Side-chain replacements in a minibinder against GrpE

The starting design is an 82-residue minibinder modelled against the protein GrpE from Geodermatophilaceae. It pairs strands with the target and rests a helix against the neighboring surface.

Target sequence: MSEHNSDTEFEAPAAAAEPMDEVDRQLAERLEDLQRITAEYANYRRRVERDRVLVVDQAAERFAGQLFPIVDDIERARDHGDLTGAFKVVADRVLGLLDGLGVATFGTAGDPFDPALHEAVLHDTSPDVSVPTASTVLRPGFRRGDRVLRTAMVGVTDPESPAPAPAGAADVIDGDVIDGEVIDDPAQPEGSTAGPTAG

Starting binder sequence: QRYDAARRALRPILREARKIKSDDDIRRYLYSKGIRYVKDSSYGNYYALKAGNFVILLRVPPGNLRSLVRKLRRILEVLERQ

The predicted pose of the binder on its target:
Amino acid sequence: MSEHNSDTEFEAPAAAAEPMDEVDRQLAERLEDLQRITAEYANYRRRVERDRVLVVDQAAERFAGQLFPIVDDIERARDHGDLTGAFKVVADRVLGLLDGLGVATFGTAGDPFDPALHEAVLHDTSPDVSVPTASTVLRPGFRRGDRVLRTAMVGVTDPESPAPAPAGAADVIDGDVIDGEVIDDPAQPEGSTAGPTAG
Amino acid sequence: QRYDAARRALRPILREARKIKSDDDIRRYLYSKGIRYVKDSSYGNYYALKAGNFVILLRVPPGNLRSLVRKLRRILEVLERQ
């Protein structure tokens, strides 16, 4: 009936020489192995799912890209009054496919110019703008969330500067339309025509 | 029409550029038509061409003449639809 308070006194021998016996050390190592393998498996599963989502998104965006010229033709038909009858039904279904893929158009005349969204292909100046402005939208852009799938093709209008760049001497093309420096094309051969000859 | 002068300027340029095989000859031809390479603090580097009341901006790598001609053709196609 008397019970020895038995071996809570491990501390004396363990403190002297052995921080952990072999069974405890092996247990600790197996627990570390389990933790490592579990983390590696979780990382693998996350990578596989991320890759699957990426593949699906890329396929959707590639398909949407094939529709962009068709959407351009639909918009042209609408502008000409030809988007009627059975053709309108088909066109609306095509536009609905893009909407279902999360693809939105963008490009509104009057928006500030943004090189991430707009491809400037025409340039003029006006005193009526205070910042570079996408004043004309020649062709809309498409995006899916934050991803631009096609930039909007725009005419950009720069502010007509009351004071030119320093020295007022930025090079221009055929007058005062562009405030930039004309430089040698790195690929242009020197003397693509011989200089003036006695002639 | 607003883009008539630009279309009139581009059509003959692209018609003749299609006939030229050498990249150096294409570059020489386009420069003879007024194309310039511009360094612009606002828009970066681009090829510029005056066409009517507009300057056409062609943001392509310098020396990449296939991209330059291809982009000019794309712009004309868009202008023809206007």

The binder's first strand forms backbone hydrogen bonds with target E181 and I183, and its third strand with target V121 and H123. Side chains from the second strand reach target F113, D158 and I178, while the third helix lies against target V121, L138 and M153.

All structures and effects on binding described here are computed predictions, not laboratory measurements. Each variant is compared with its parent, the best-ranked design at that point. Replacements are always in the binder.

Variant 1. What does Y43→M do? In the second strand, Y43 lies against target F113, H123 and V156 and hydrogen-bonds to target D158.

Result: The variant ranks worse. Methionine finds no lasting partner, and the binder shifts position. A flexible chain probably cannot stand in for the broad ring and its hydroxyl.

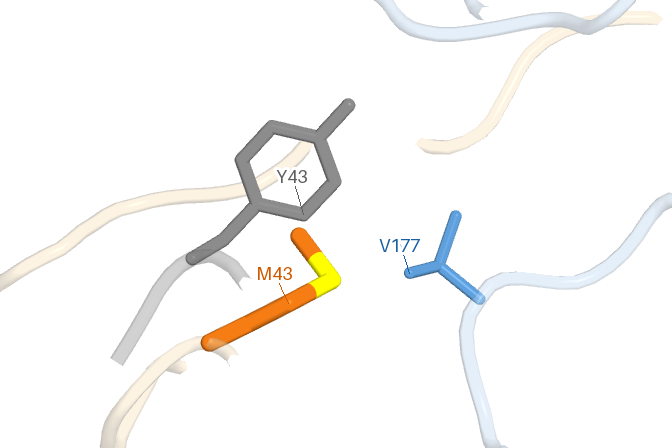
Y43→M near target V177, with the old binder overlaid on the new pose; the old side chain is gray, the new one orange and target residues blue. Here and below, any dashes link polar atoms that lie close in one sampled model; the text counts only contacts that most of the models share.

Variant 2. How does Y43→L fare, putting a branched hydrocarbon at the same site between target F113 and D158?

Result: The calculation disfavors it. Leucine touches only target F113 and cannot hydrogen-bond to D158, suggesting that hydrophobicity alone is not enough here.

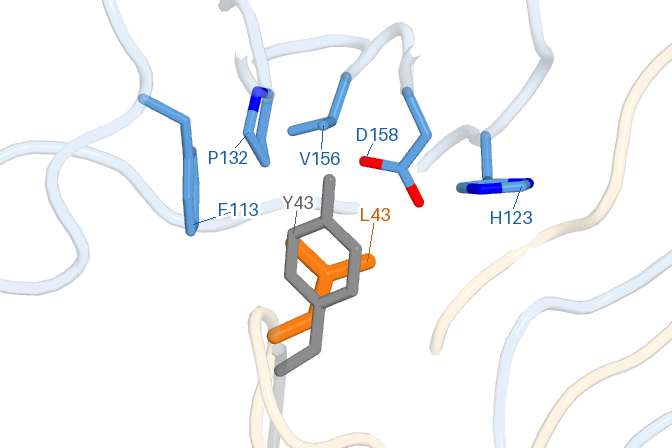
Y43→L with target F113, H123, V156 and D158.

Variant 3. What follows from Y46→W, which enlarges a second-strand ring resting on target I178?

Result: The ranking is essentially unchanged, and the parent stays. Tryptophan leaves target I178 and only grazes A120, while a hydrogen bond to target D185 passes from binder Y31 to the backbone of binder G63. These changes may offset one another.

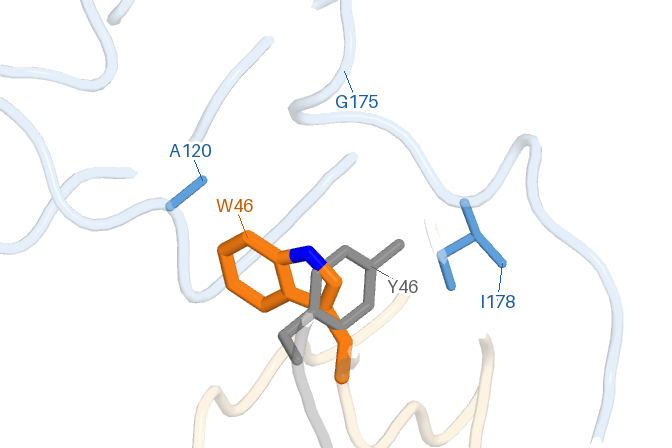
Y46→W with target A120, G175 and I178.

Variant 4. How do F54→L, I56→M and L57→R act together in the third strand? F54 contacts target L122 and D124, and I56 brushes target V121 and L122. L57 sits against target A120 and H123, with a backbone hydrogen bond to V121.

Result: The set is predicted to destabilize the complex. L54 keeps only target D124, M56 meets target L122, and R57 loses target A120. The binder moves, and its Y43 parts from target F113, V156 and D158. That disturbance may explain the cost, but no single replacement can be blamed.

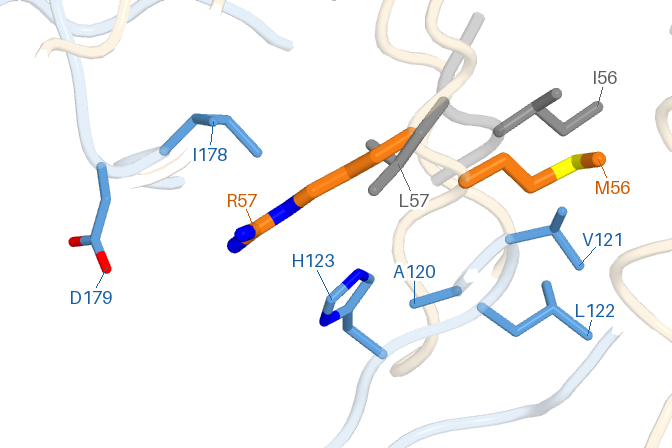
L57→R and I56→M with target A120, V121, L122 and H123.

Variant 5. Does R8→A matter? R8, in the first helix, has no consistent contact with the target.

Result: This variant ranks better and becomes the parent. Alanine does not engage the target either, although binder K50 gains a salt bridge to target D176. Any effect is presumably indirect, since local contacts do not explain it.

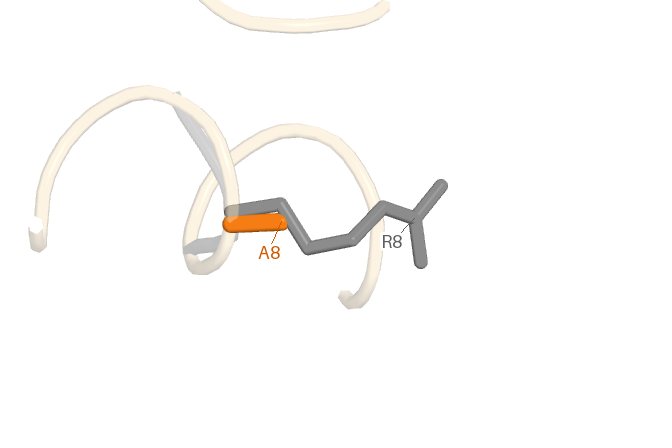
R8→A, with the old binder overlaid on the new pose and no target residue close enough to draw.

Variant 6. What comes of combining K39→R, I56→L and R74→E? In the first strand, K39 pairs its backbone with target E181 and touches I183. I56 skims target V121 and L122. R74, in the third helix, began near target R139 but has no regular partner in this parent.

Result: The calculation favors the combination, and all three replacements are carried forward. R39 adds a salt bridge to target E181, L56 settles against target L122, and E74 forms a salt bridge with target R139 while touching M153. Placing a negative charge beside an arginine is a plausible benefit, though its share cannot be separated from the others.

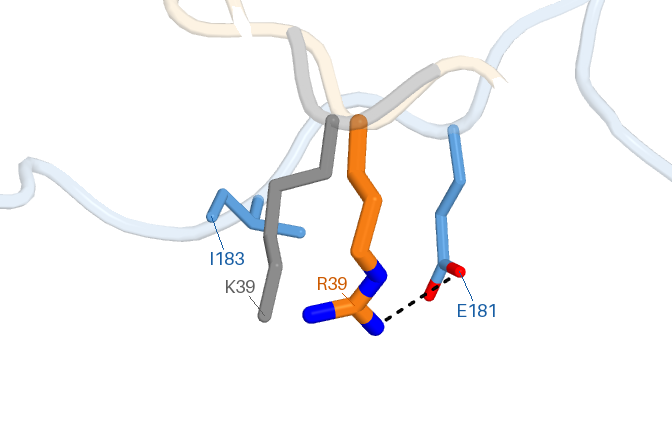
K39→R with target E181 and I183.

Variant 7. What happens with Y43→E, which puts an acid where the ring meets target F113, H123, V156 and D158?

Result: It ranks far worse. Glutamate holds no stable contact, and binder L57 loses its packing against target A120 and V121. Repulsion from target D158 probably compounds the loss of the ring.

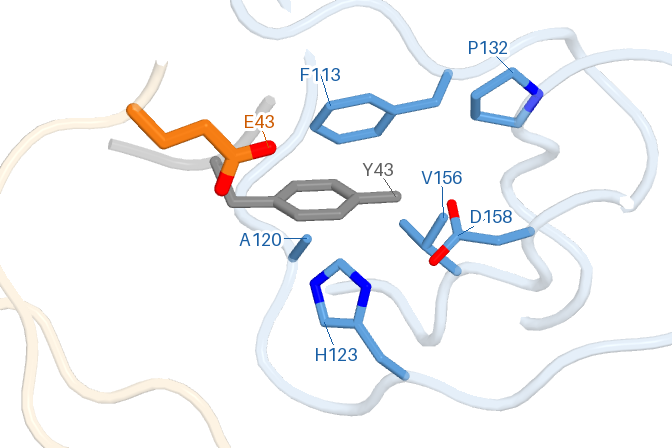
Y43→E with target F113, H123, V156 and D158.

Variant 8. What is the joint effect of Y37→F, I75→L and L79→K? In the first strand, Y37 pairs its backbone with target I183 and leans on I183 and P186. In the third helix, I75 touches target V121 and L79 touches target L138.

Result: The variant is strongly disfavored. The binder cannot be placed reliably, so its new contacts are unknown. A charge beside hydrophobic target L138 could be costly, but so could the missing hydroxyl or the altered branching.

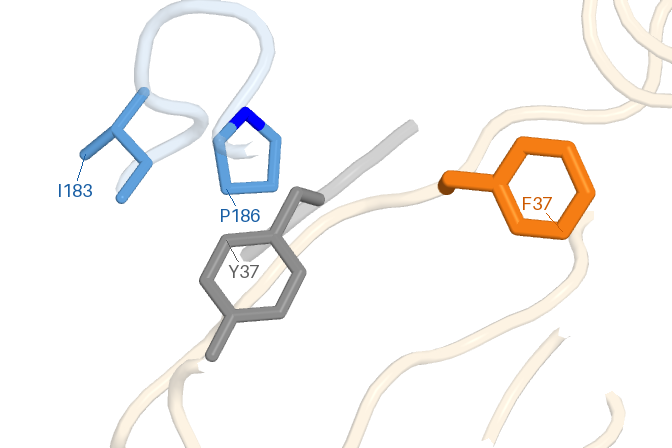
Y37→F with target I183 and P186, the variant overlaid on the parent's pose.

Variant 9. What does F54→L do on its own? The third-strand phenylalanine lies against target L122 and D124.

Result: It is predicted to stabilize the complex and joins the parent. Leucine keeps the same partners, while binder Y31 loses touch with target D185. The smaller side chain may fit more easily, but the contacts give no clear reason. This replacement was also in variant 4, which shows how a group's outcome can hide a useful member.

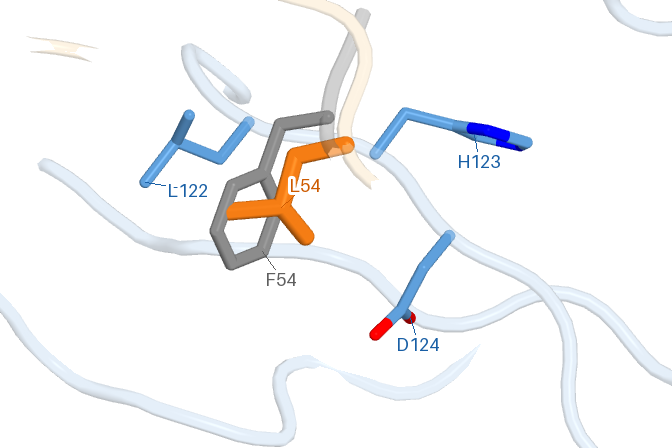
F54→L with target L122, H123 and D124.

Variant 10. How does the design respond to S42→R, K50→W and L57→K? Loop residue S42 grazes target F113 and P115, and second-strand K50 forms a salt bridge with target D176. L57 contacts target A120, V121 and H123.

Result: It ranks worse than the parent. R42 just reaches target D158, and W50 trades the salt bridge for contact with target I178. K57 keeps its backbone pairing and its contact with target H123, but its side chain leaves target A120 and V121 for V177 and I178. The lost hydrophobic fit and the lost salt bridge are both possible causes.

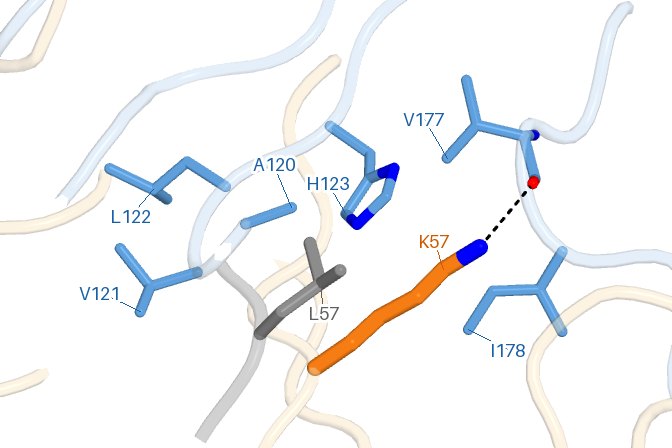
L57→K with target A120, V121, H123, V177 and I178.

Variant 11. What about V78→M, which lengthens a third-helix side chain set against target L138, R139 and M153?

Result: The replacement is disfavored. Methionine loses target M153. Nearby, binder R81 loses a salt bridge to target D73, and binder Q82 a hydrogen bond to the backbone of target L138. The longer chain may nudge the end of the helix out of place.

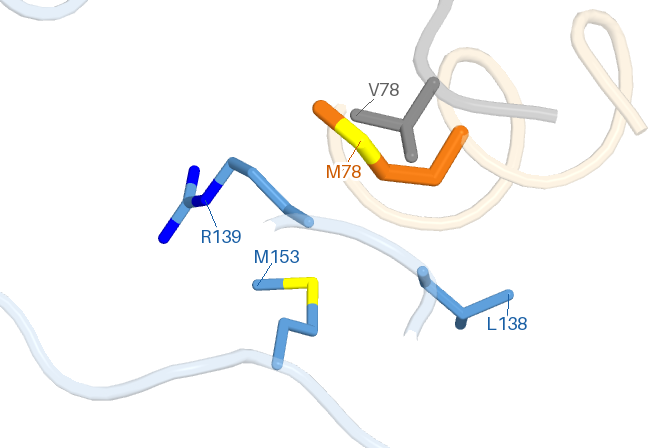
V78→M with target L138, R139 and M153.

Variant 12. Where do R36→H, L54→I and E74→Y lead? First-strand R36 touches target V182 and forms a salt bridge with D184. L54 contacts target L122 and D124, while E74 pairs with target R139 and touches M153.

Result: Together they are predicted to destabilize the complex. H36 retains only target V182, and I54 makes only glancing contacts. Y74 still meets target R139 and M153, with a hydrogen bond in place of the salt bridge. Lost charge pairing and looser packing may both contribute.

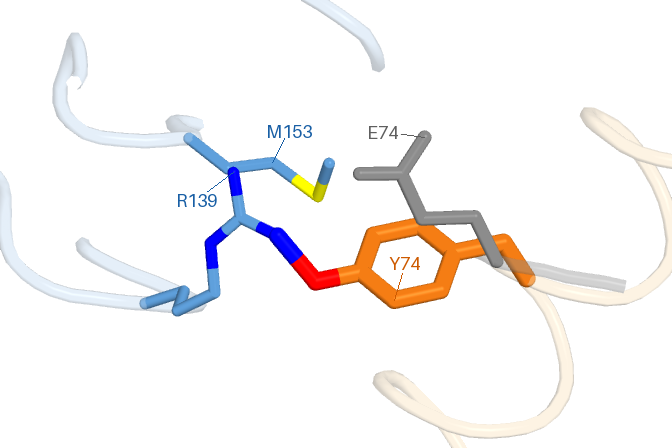
E74→Y with target R139 and M153.

Variant 13. What does Y37→S change? Y37 meets target I183 through both packing and a backbone hydrogen bond.

Result: Serine ranks worse. The backbone bond survives but the packing disappears, as does the salt bridge from binder R81 to target D73. The ring seems to add something that strand pairing alone does not supply.

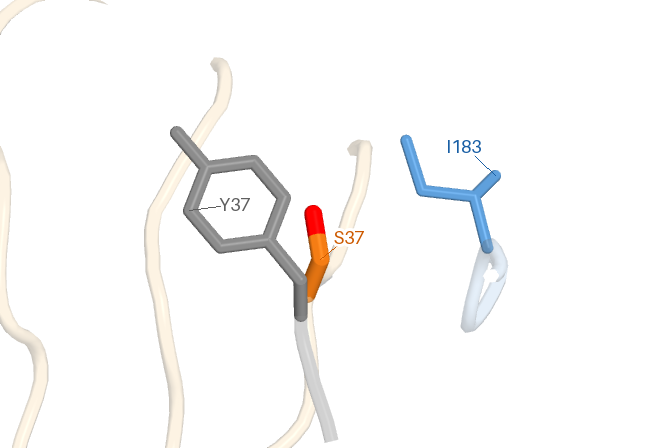
Y37→S with target I183, the old binder overlaid on the new pose.

Variant 14. How does a different ring, Y43→H, compare? In this parent, Y43 contacts target F113, A120, H123 and V156 and hydrogen-bonds to D158.

Result: The calculation disfavors histidine. It preserves the hydrogen bond to target D158 but none of the packing. Taken with the other replacements here, this suggests that the site needs tyrosine's bulk and polar tip together.

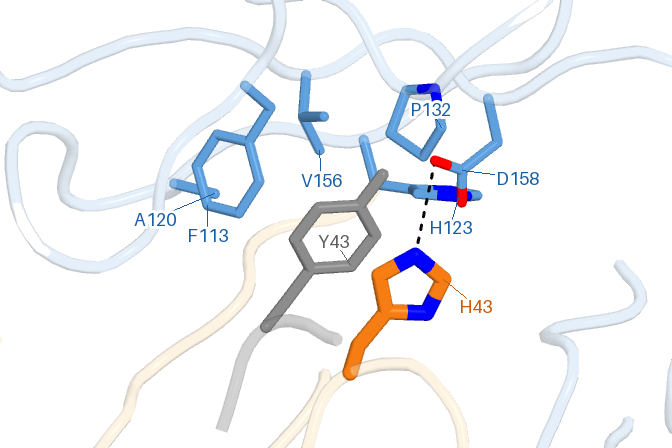
Y43→H with target F113, A120, H123, V156 and D158.

Variant 15. Does K50→R make a difference? It keeps the positive charge of the lysine paired with target D176.

Result: The two designs rank about level, so lysine stays. The binder shifts, and arginine finds no persistent partner. The salt bridge to target D176 may therefore be dispensable.

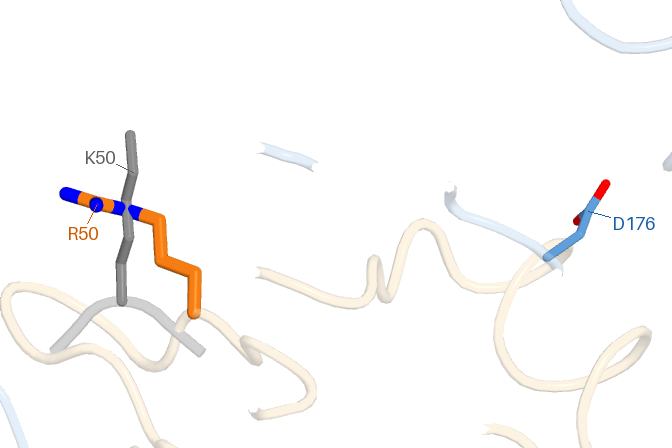
K50→R with target D176.

Variant 16. What is the effect of R39→L? R39 pairs its backbone with target E181 and rests against I183, though its earlier salt bridge is absent in this parent.

Result: Leucine ranks worse. It keeps the same contacts, so these do not explain the outcome. Elsewhere, binder Y43 loses target A120 and binder L54 loses target D124, which may reflect a subtle change in seating.

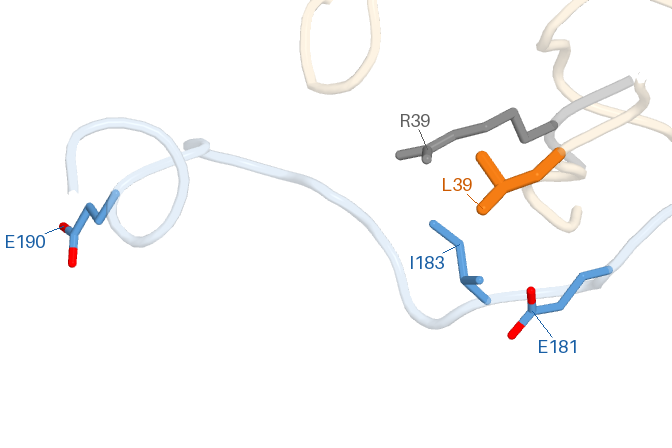
R39→L with target E181, I183 and E190.

The best design overall is variant 9, carrying R8→A, K39→R, F54→L, I56→L and R74→E. It ranks far better than the start, and its interface is predicted with confidence.

Final binder sequence: QRYDAARAALRPILREARKIKSDDDIRRYLYSKGIRYVRDSSYGNYYALKAGNLVLLLRVPPGNLRSLVRKLREILEVLERQ

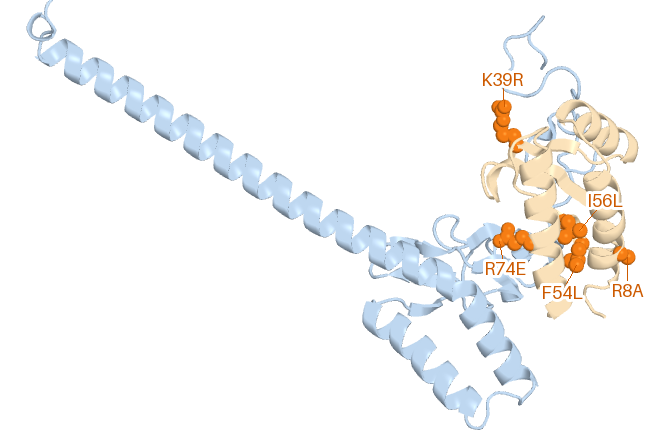
The whole final complex, with the target pale blue, the binder pale orange and the side chains that differ from the start as orange spheres.

Against this target, the predictions favor strand pairing supported by well-fitted side chains. Binder Y37 and R39 pair with target I183 and E181, and binder V55 and L57 with target H123 and V121. Tyrosine at binder position 43 is the clearest preference, combining broad packing with a hydrogen bond to target D158. Leucine is favored over phenylalanine at 54, and compact valine over methionine at 78. The favored design also has L56 against target L122, hydrophobic I75 and L79 along the helix, and E74 and R36 opposite target R139 and D184, although these positions were changed only in groups.

The predictions argue against replacing Y43, above all with an acid, and against serine at 37 or leucine at 39. Positive charges at 57 and 79 appear only in disfavored combinations and warrant caution. Tryptophan at 46 and arginine at 50 bring no predicted gain, whereas alanine at 8 is favored despite lying away from the interface.